Q: How does a nanobody grip a site where greasy methionines and tryptophans lie among polar and acidic side chains? The target is a DUF1428 domain-containing protein from a Gammaproteobacteria bacterium.

Target sequence: MNYIDCFIVPIPAARLDDYRDMAALARKVWLDHGALDYQEYLADDVPDGQVTSLPMSVRLEDGEIIGIGIVHYTSREHRDKVMQAVMADERMTQCMQPETLPFDGQRMIWGGFSPLTGIGD

Starting nanobody: QVQLVESGGGLVQAGGSLRLSCTASGRTDNIYRMAWFRQAPGKERDRVSAIFLANGLTWYHDSVKGRFTISRDNAKNTVYLQMNSLKPEDTAVYYCAALDLRRGPFGLEYAYWGQGTQVTVSS

A model of the two together, with the target as the first chain:
């Protein structure tokens, strides 16, 4: 069973091409450091919600769209090693400056998840 | 369970210099970037400078470029902010902050904050 990171990003629609370039670089860097897979997705049919929603979770602003990403690893220990290696890679740290991020990094959310076993896996 | 403790603030005349220090203690294994912020009265808290701990890559707000230098001493779990050519506009409470890898690599919501140290620049 794989361990995953999942993240949600409020992407300014006007910056989508820049975001795509950063996502492609991020995918390459994570895979180079041994992640099993790296995939990102854009909102297609995401409700605004009343009590809560994906847009509310990142305080989505006018002109932004929700993106999500999932990264797969073999284990929690593997994930921690990959994450540390990625954060030492100059390809990633150079694009993580506040002026160059194509989204508001303060509203991005991220978490690691273990498999929910026993559901027919 | 990371504690950040700032030191080095004070009163200085315009054109003078100060060196701020911030020491991290506790479970620091996942701290990957540290930053200095400042907040003047009635203003929002602004990011001043930041440094990646693993490779030393720095960032500076345009208002401090060429005057401020951030550095690190990983053996001491300490970052410094050397502030030269200080102006009255630099007067603020300066906060040290740290990013934790468990909150993701792209996030800019700092998980840990110091109590702040006052810097006052007189004209």

A: It has to cover the nonpolar surface while leaving polar groups a partner or access to water. Every structure and outcome here is computed, and none is measured. Numbering is sequential along each chain, with no antibody scheme. Each mutant is built on and compared with the baseline, the best design so far.

Q: If L57R and G104S were the only differences from the start, would binding remain the same?

A: No, it is predicted to fall sharply. In CDR2, L57 rests against target T93 and Q94, while G104 in CDR3 grazes target M83 and W110. The mutant has no reliable placement, so contacts cannot show whether the new charge or the lost glycine is responsible.

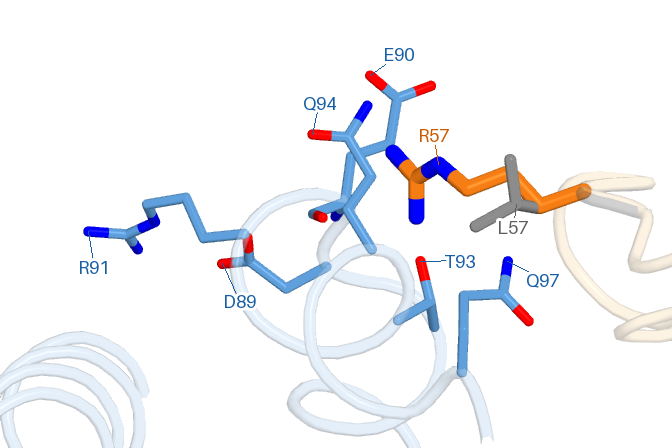
L57R laid onto the earlier pose near target T93 and Q94, with the old side chain gray, the new one orange and target residues blue. Throughout, dashed lines are the polar contacts of just the one model drawn; a bond that most other predictions lack is treated as absent in the text.

Q: Do N55T and G107S damage binding?

A: They don't; predicted binding improves, and this becomes the baseline. In CDR2, T55 keeps the hydrogen bond to target T93 and adds packing against A88, E90 and T93, perhaps through its methyl group. CDR3 position 107 remains marginal, and binder R33 loses a hydrogen bond to the target M96 backbone. Neither change can be credited alone.

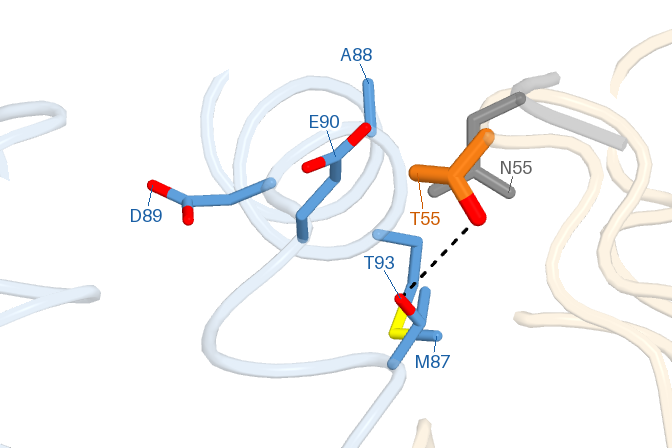
N55T beside target A88, E90 and T93.

Q: Is this binder improved by F52Y?

A: It appears not; predicted binding hardly moves, so the baseline stays. This CDR2 ring still meets target M87 and T93 but trades M96 for Q97, and binder T58 loses its backbone hydrogen bond to Q97. The extra hydroxyl seems tolerated.

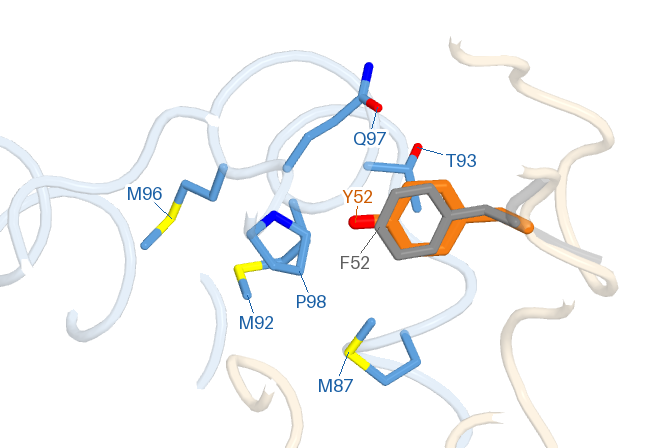
F52Y among target M87, T93, M96 and Q97.

Q: Is R103N a gain-of-affinity change?

A: No, computed affinity is about the same, and R103 stays. Either side chain at this CDR3 position only skims target M108 and W110, which may be why the charge matters little.

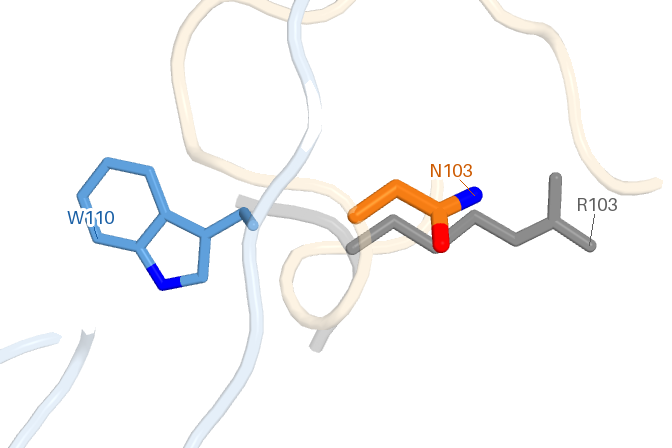
R103N near target W110.

Q: Are L101G and R103K together harmful or helpful?

A: Harmful, by prediction. In CDR3, binder L101 covers target M83, Q84 and M87, which glycine scarcely reaches, and binder F52 also loses M87. K103 stays peripheral. Losing leucine's nonpolar bulk is the likelier cause, though it is not isolated.

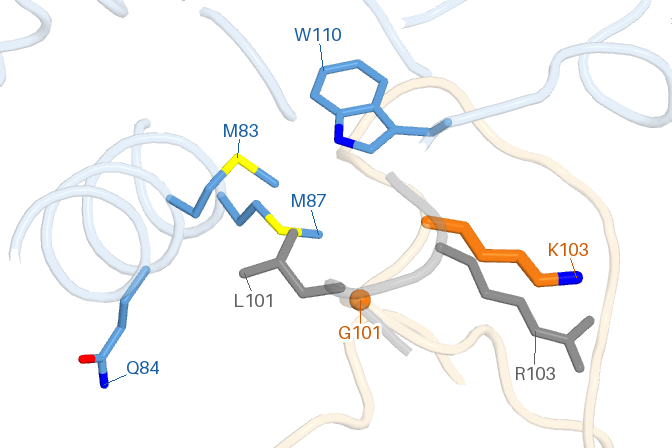
L101G and R103K with target M83, Q84, M87 and W110.

Q: With only W59R and L101I added to the baseline, would binding remain the same?

A: No, a large decrease is expected. In CDR2, W59 lies along target Q97, P98 and E99 and hydrogen-bonds to E99. Arginine gives up that broad ring, while isoleucine reshapes the side chain facing target M83, Q84 and M87. With no dependable bound structure, either could be to blame.

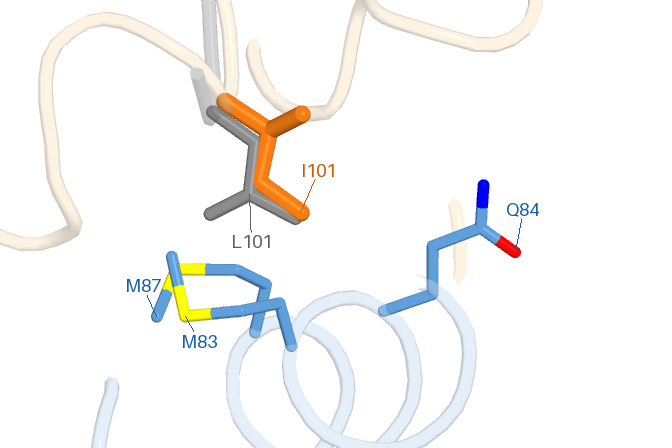
L101I beside target M83, Q84 and M87.

Q: Do D29K and Y32G damage binding?

A: They do; modelled binding suffers badly. In CDR1, D29 sits at the fringe of target Q84, and Y32 leans on target M87. The changes reverse a charge and remove an aromatic partner for methionine, but the mutant's position is too uncertain to say which matters.

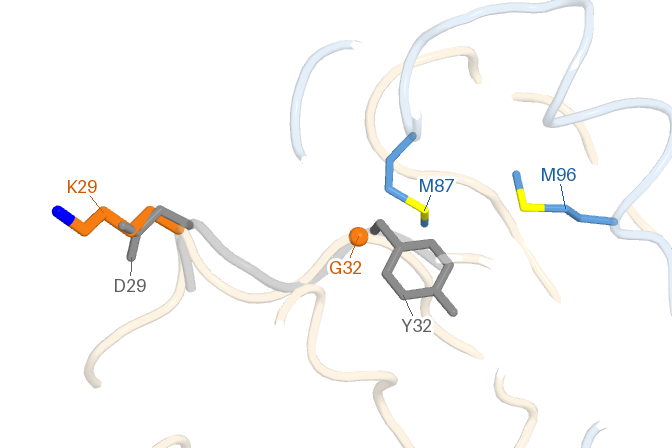
Y32G and D29K with target M87 and M96.

Q: Is the binder improved by F52H?

A: It appears not; predicted binding worsens greatly, and no convincing complex emerges. F52 nestles against target M87, T93 and M96. Since tyrosine is tolerated, histidine's ring is probably too small or too polar for these methionines.

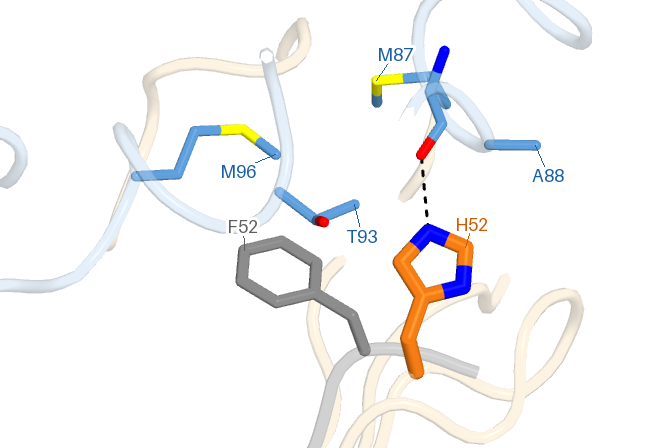
F52H among target M87, T93 and M96.

Q: Do F106L and S107I bring a gain in affinity?

A: No, they greatly reduce computed affinity. From CDR3, F106 reaches into a hydrophobic pocket of target M22, W30, M92, M96, F103, M108 and W110. Leucine may underfill it, and isoleucine may crowd the spot where S107 brushes target M96, G105 and M108. There is no trustworthy structure to check either idea.

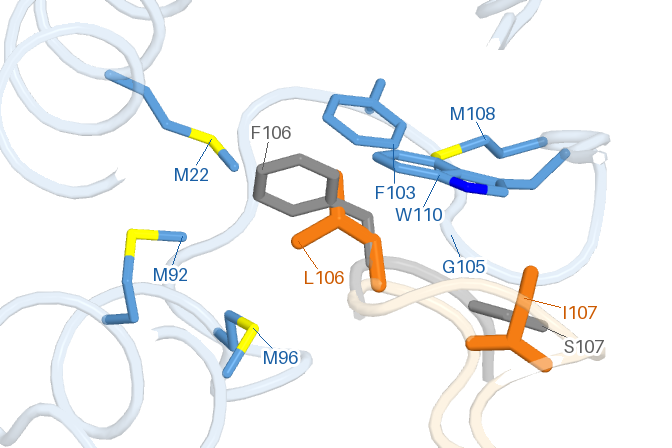
F106L and S107I with target M22, M92, M96, F103, M108 and W110.

Q: Are G104A and L108F harmful or helpful?

A: Very harmful, the predictions suggest. In CDR3, L108 touches target L101 and G105 and forms a backbone-to-backbone hydrogen bond with G105. F108 instead lies against target M96, P98 and L101 without that bond. A104 loses glycine's faint contact with target W110, and CDR2 loses contacts too, so the added bulk may shift the binder.

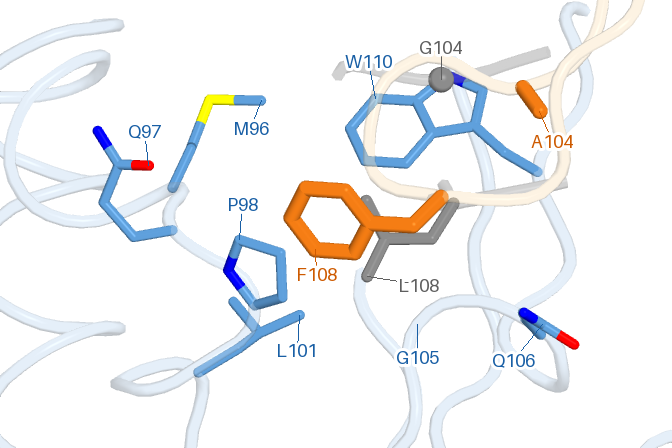
L108F and G104A with target M96, P98, L101, G105 and W110.

Q: If L57V were the only difference, would binding remain the same?

A: No, it is predicted to increase, and V57 joins T55 and S107 in the baseline. Valine keeps target T93 and Q94 but releases Q97. Meanwhile binder F106 trades target F103, M108 and W110 for M87 and P98, and binder L108 gains E99. The shorter side chain may let the interface settle differently.

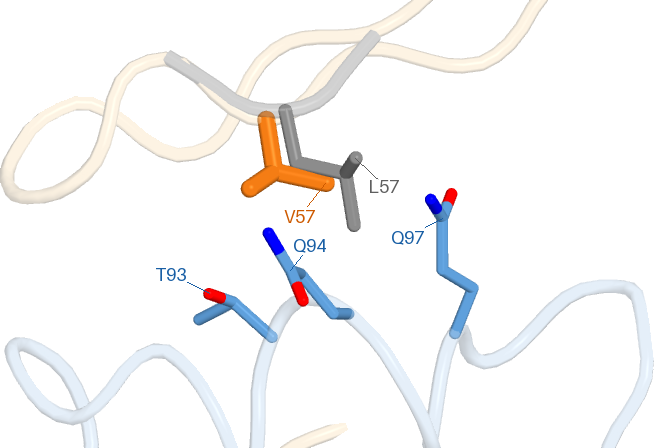
L57V beside target T93, Q94 and Q97.

Q: Do Y32P and L108S damage binding?

A: They do; predicted binding suffers heavily. P32 still meets target M87. S108 keeps the backbone bond to target G105 and adds a hydrogen bond to the Q106 backbone, but loses leucine's packing against P98, E99 and Q106. That loss could matter, or proline could strain CDR1.

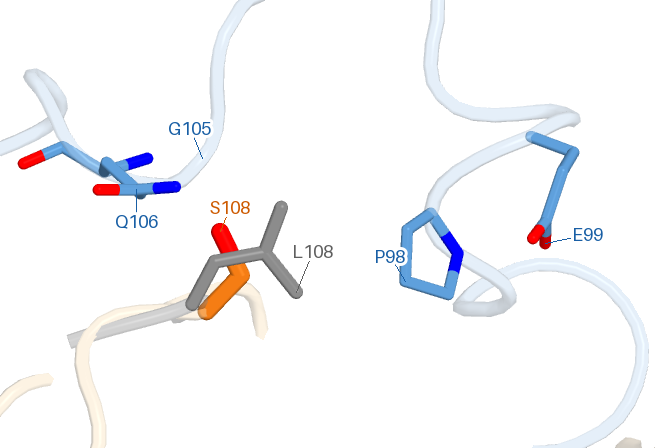
L108S with target P98, E99, G105 and Q106.

Q: Is the binder improved by R33N with V57L?

A: It appears not; modelled binding worsens. In CDR1, R33 hydrogen-bonds to target Q97, rests on P98 and forms a salt bridge with E99. The short, neutral asparagine holds no lasting contact. L57 regains target Q97 but undoes an earlier gain, so both changes may contribute.

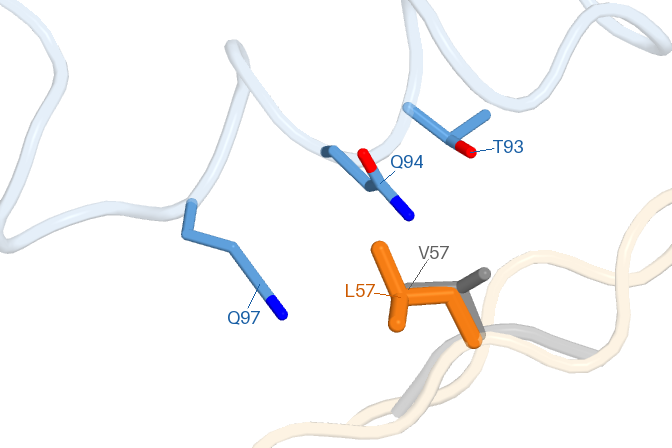
V57L beside target T93, Q94 and Q97.

Q: Do F52Y and L108S bring a gain in affinity?

A: No, predicted affinity is essentially unchanged, and the baseline stays. Y52 keeps target M87, T93 and Q97 but loses P98. S108 again swaps packing for a hydrogen bond to the target Q106 backbone. This points to proline as the trouble in the Y32P mutant, unless tyrosine offsets a cost of serine here.

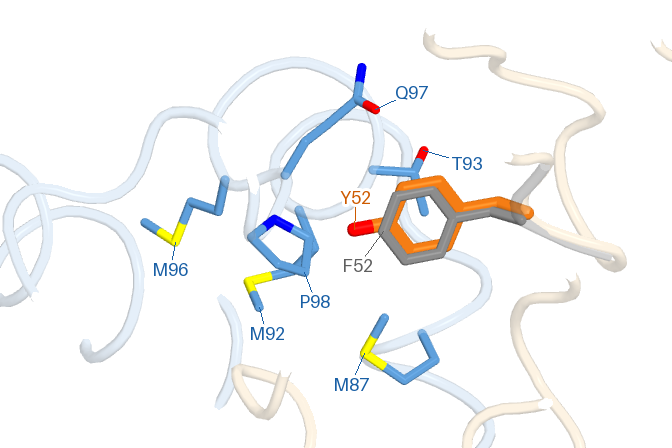
F52Y with target M87, T93, Q97 and P98.

Q: Is F52Y with E109A harmful or helpful?

A: Helpful, by prediction, and both are kept. Y52 retains packing only against target T93 but hydrogen-bonds to the M96 backbone, while binder S107 gains a hydrogen bond to the target G105 backbone. CDR3 position 109 only grazes target G105 and Q106 before and after. Since F52Y alone is neutral on an earlier baseline, removing the glutamate may matter, though its contacts don't explain how.

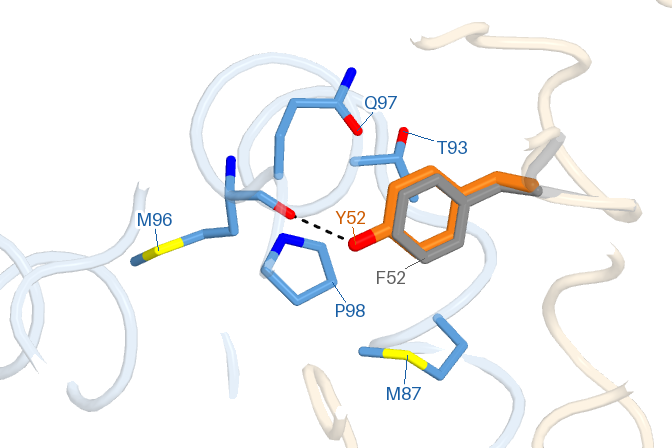
F52Y near target T93, M96 and Q97.

Q: Which design comes out best overall?

A: The one carrying F52Y, N55T, L57V, G107S and E109A. It is predicted to bind far better than the start, with a confidently modelled interface.

Final sequence: QVQLVESGGGLVQAGGSLRLSCTASGRTDNIYRMAWFRQAPGKERDRVSAIYLATGVTWYHDSVKGRFTISRDNAKNTVYLQMNSLKPEDTAVYYCAALDLRRGPFSLAYAYWGQGTQVTVSS

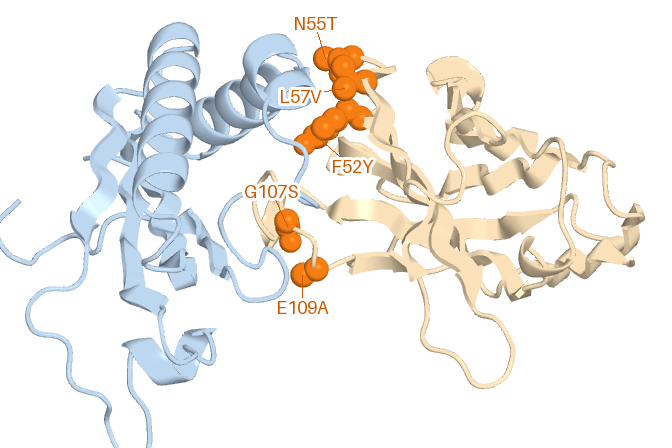
The final complex, with the target pale blue, the binder pale orange and side chains that differ from the start as orange spheres.

Q: What does this target want from a binder?

A: The predictions favor a nonpolar CDR3 over the methionine-rich surface: binder L101 against target M83 and M87, P105 against target W30 and W110, and F106 among target W30, M87, M92 and M96. Binder Y32 adds a ring beside target M87. In CDR2, they favor phenylalanine or tyrosine at 52, compact T55 and V57 around target T93, and W59 along target Q97 and E99. Polar anchors complete the interface, with binder R33 pairing with target Q97 and E99, and binder S107 and the L108 backbone bonding to target G105.

The clearest thing to avoid is histidine at binder position 52. Mutants that shrink binder Y32, R33, L101 or F106, put arginine at 57 or 59, or enlarge G104 and L108 also fare worse in the predictions, though each of those warnings comes from paired changes.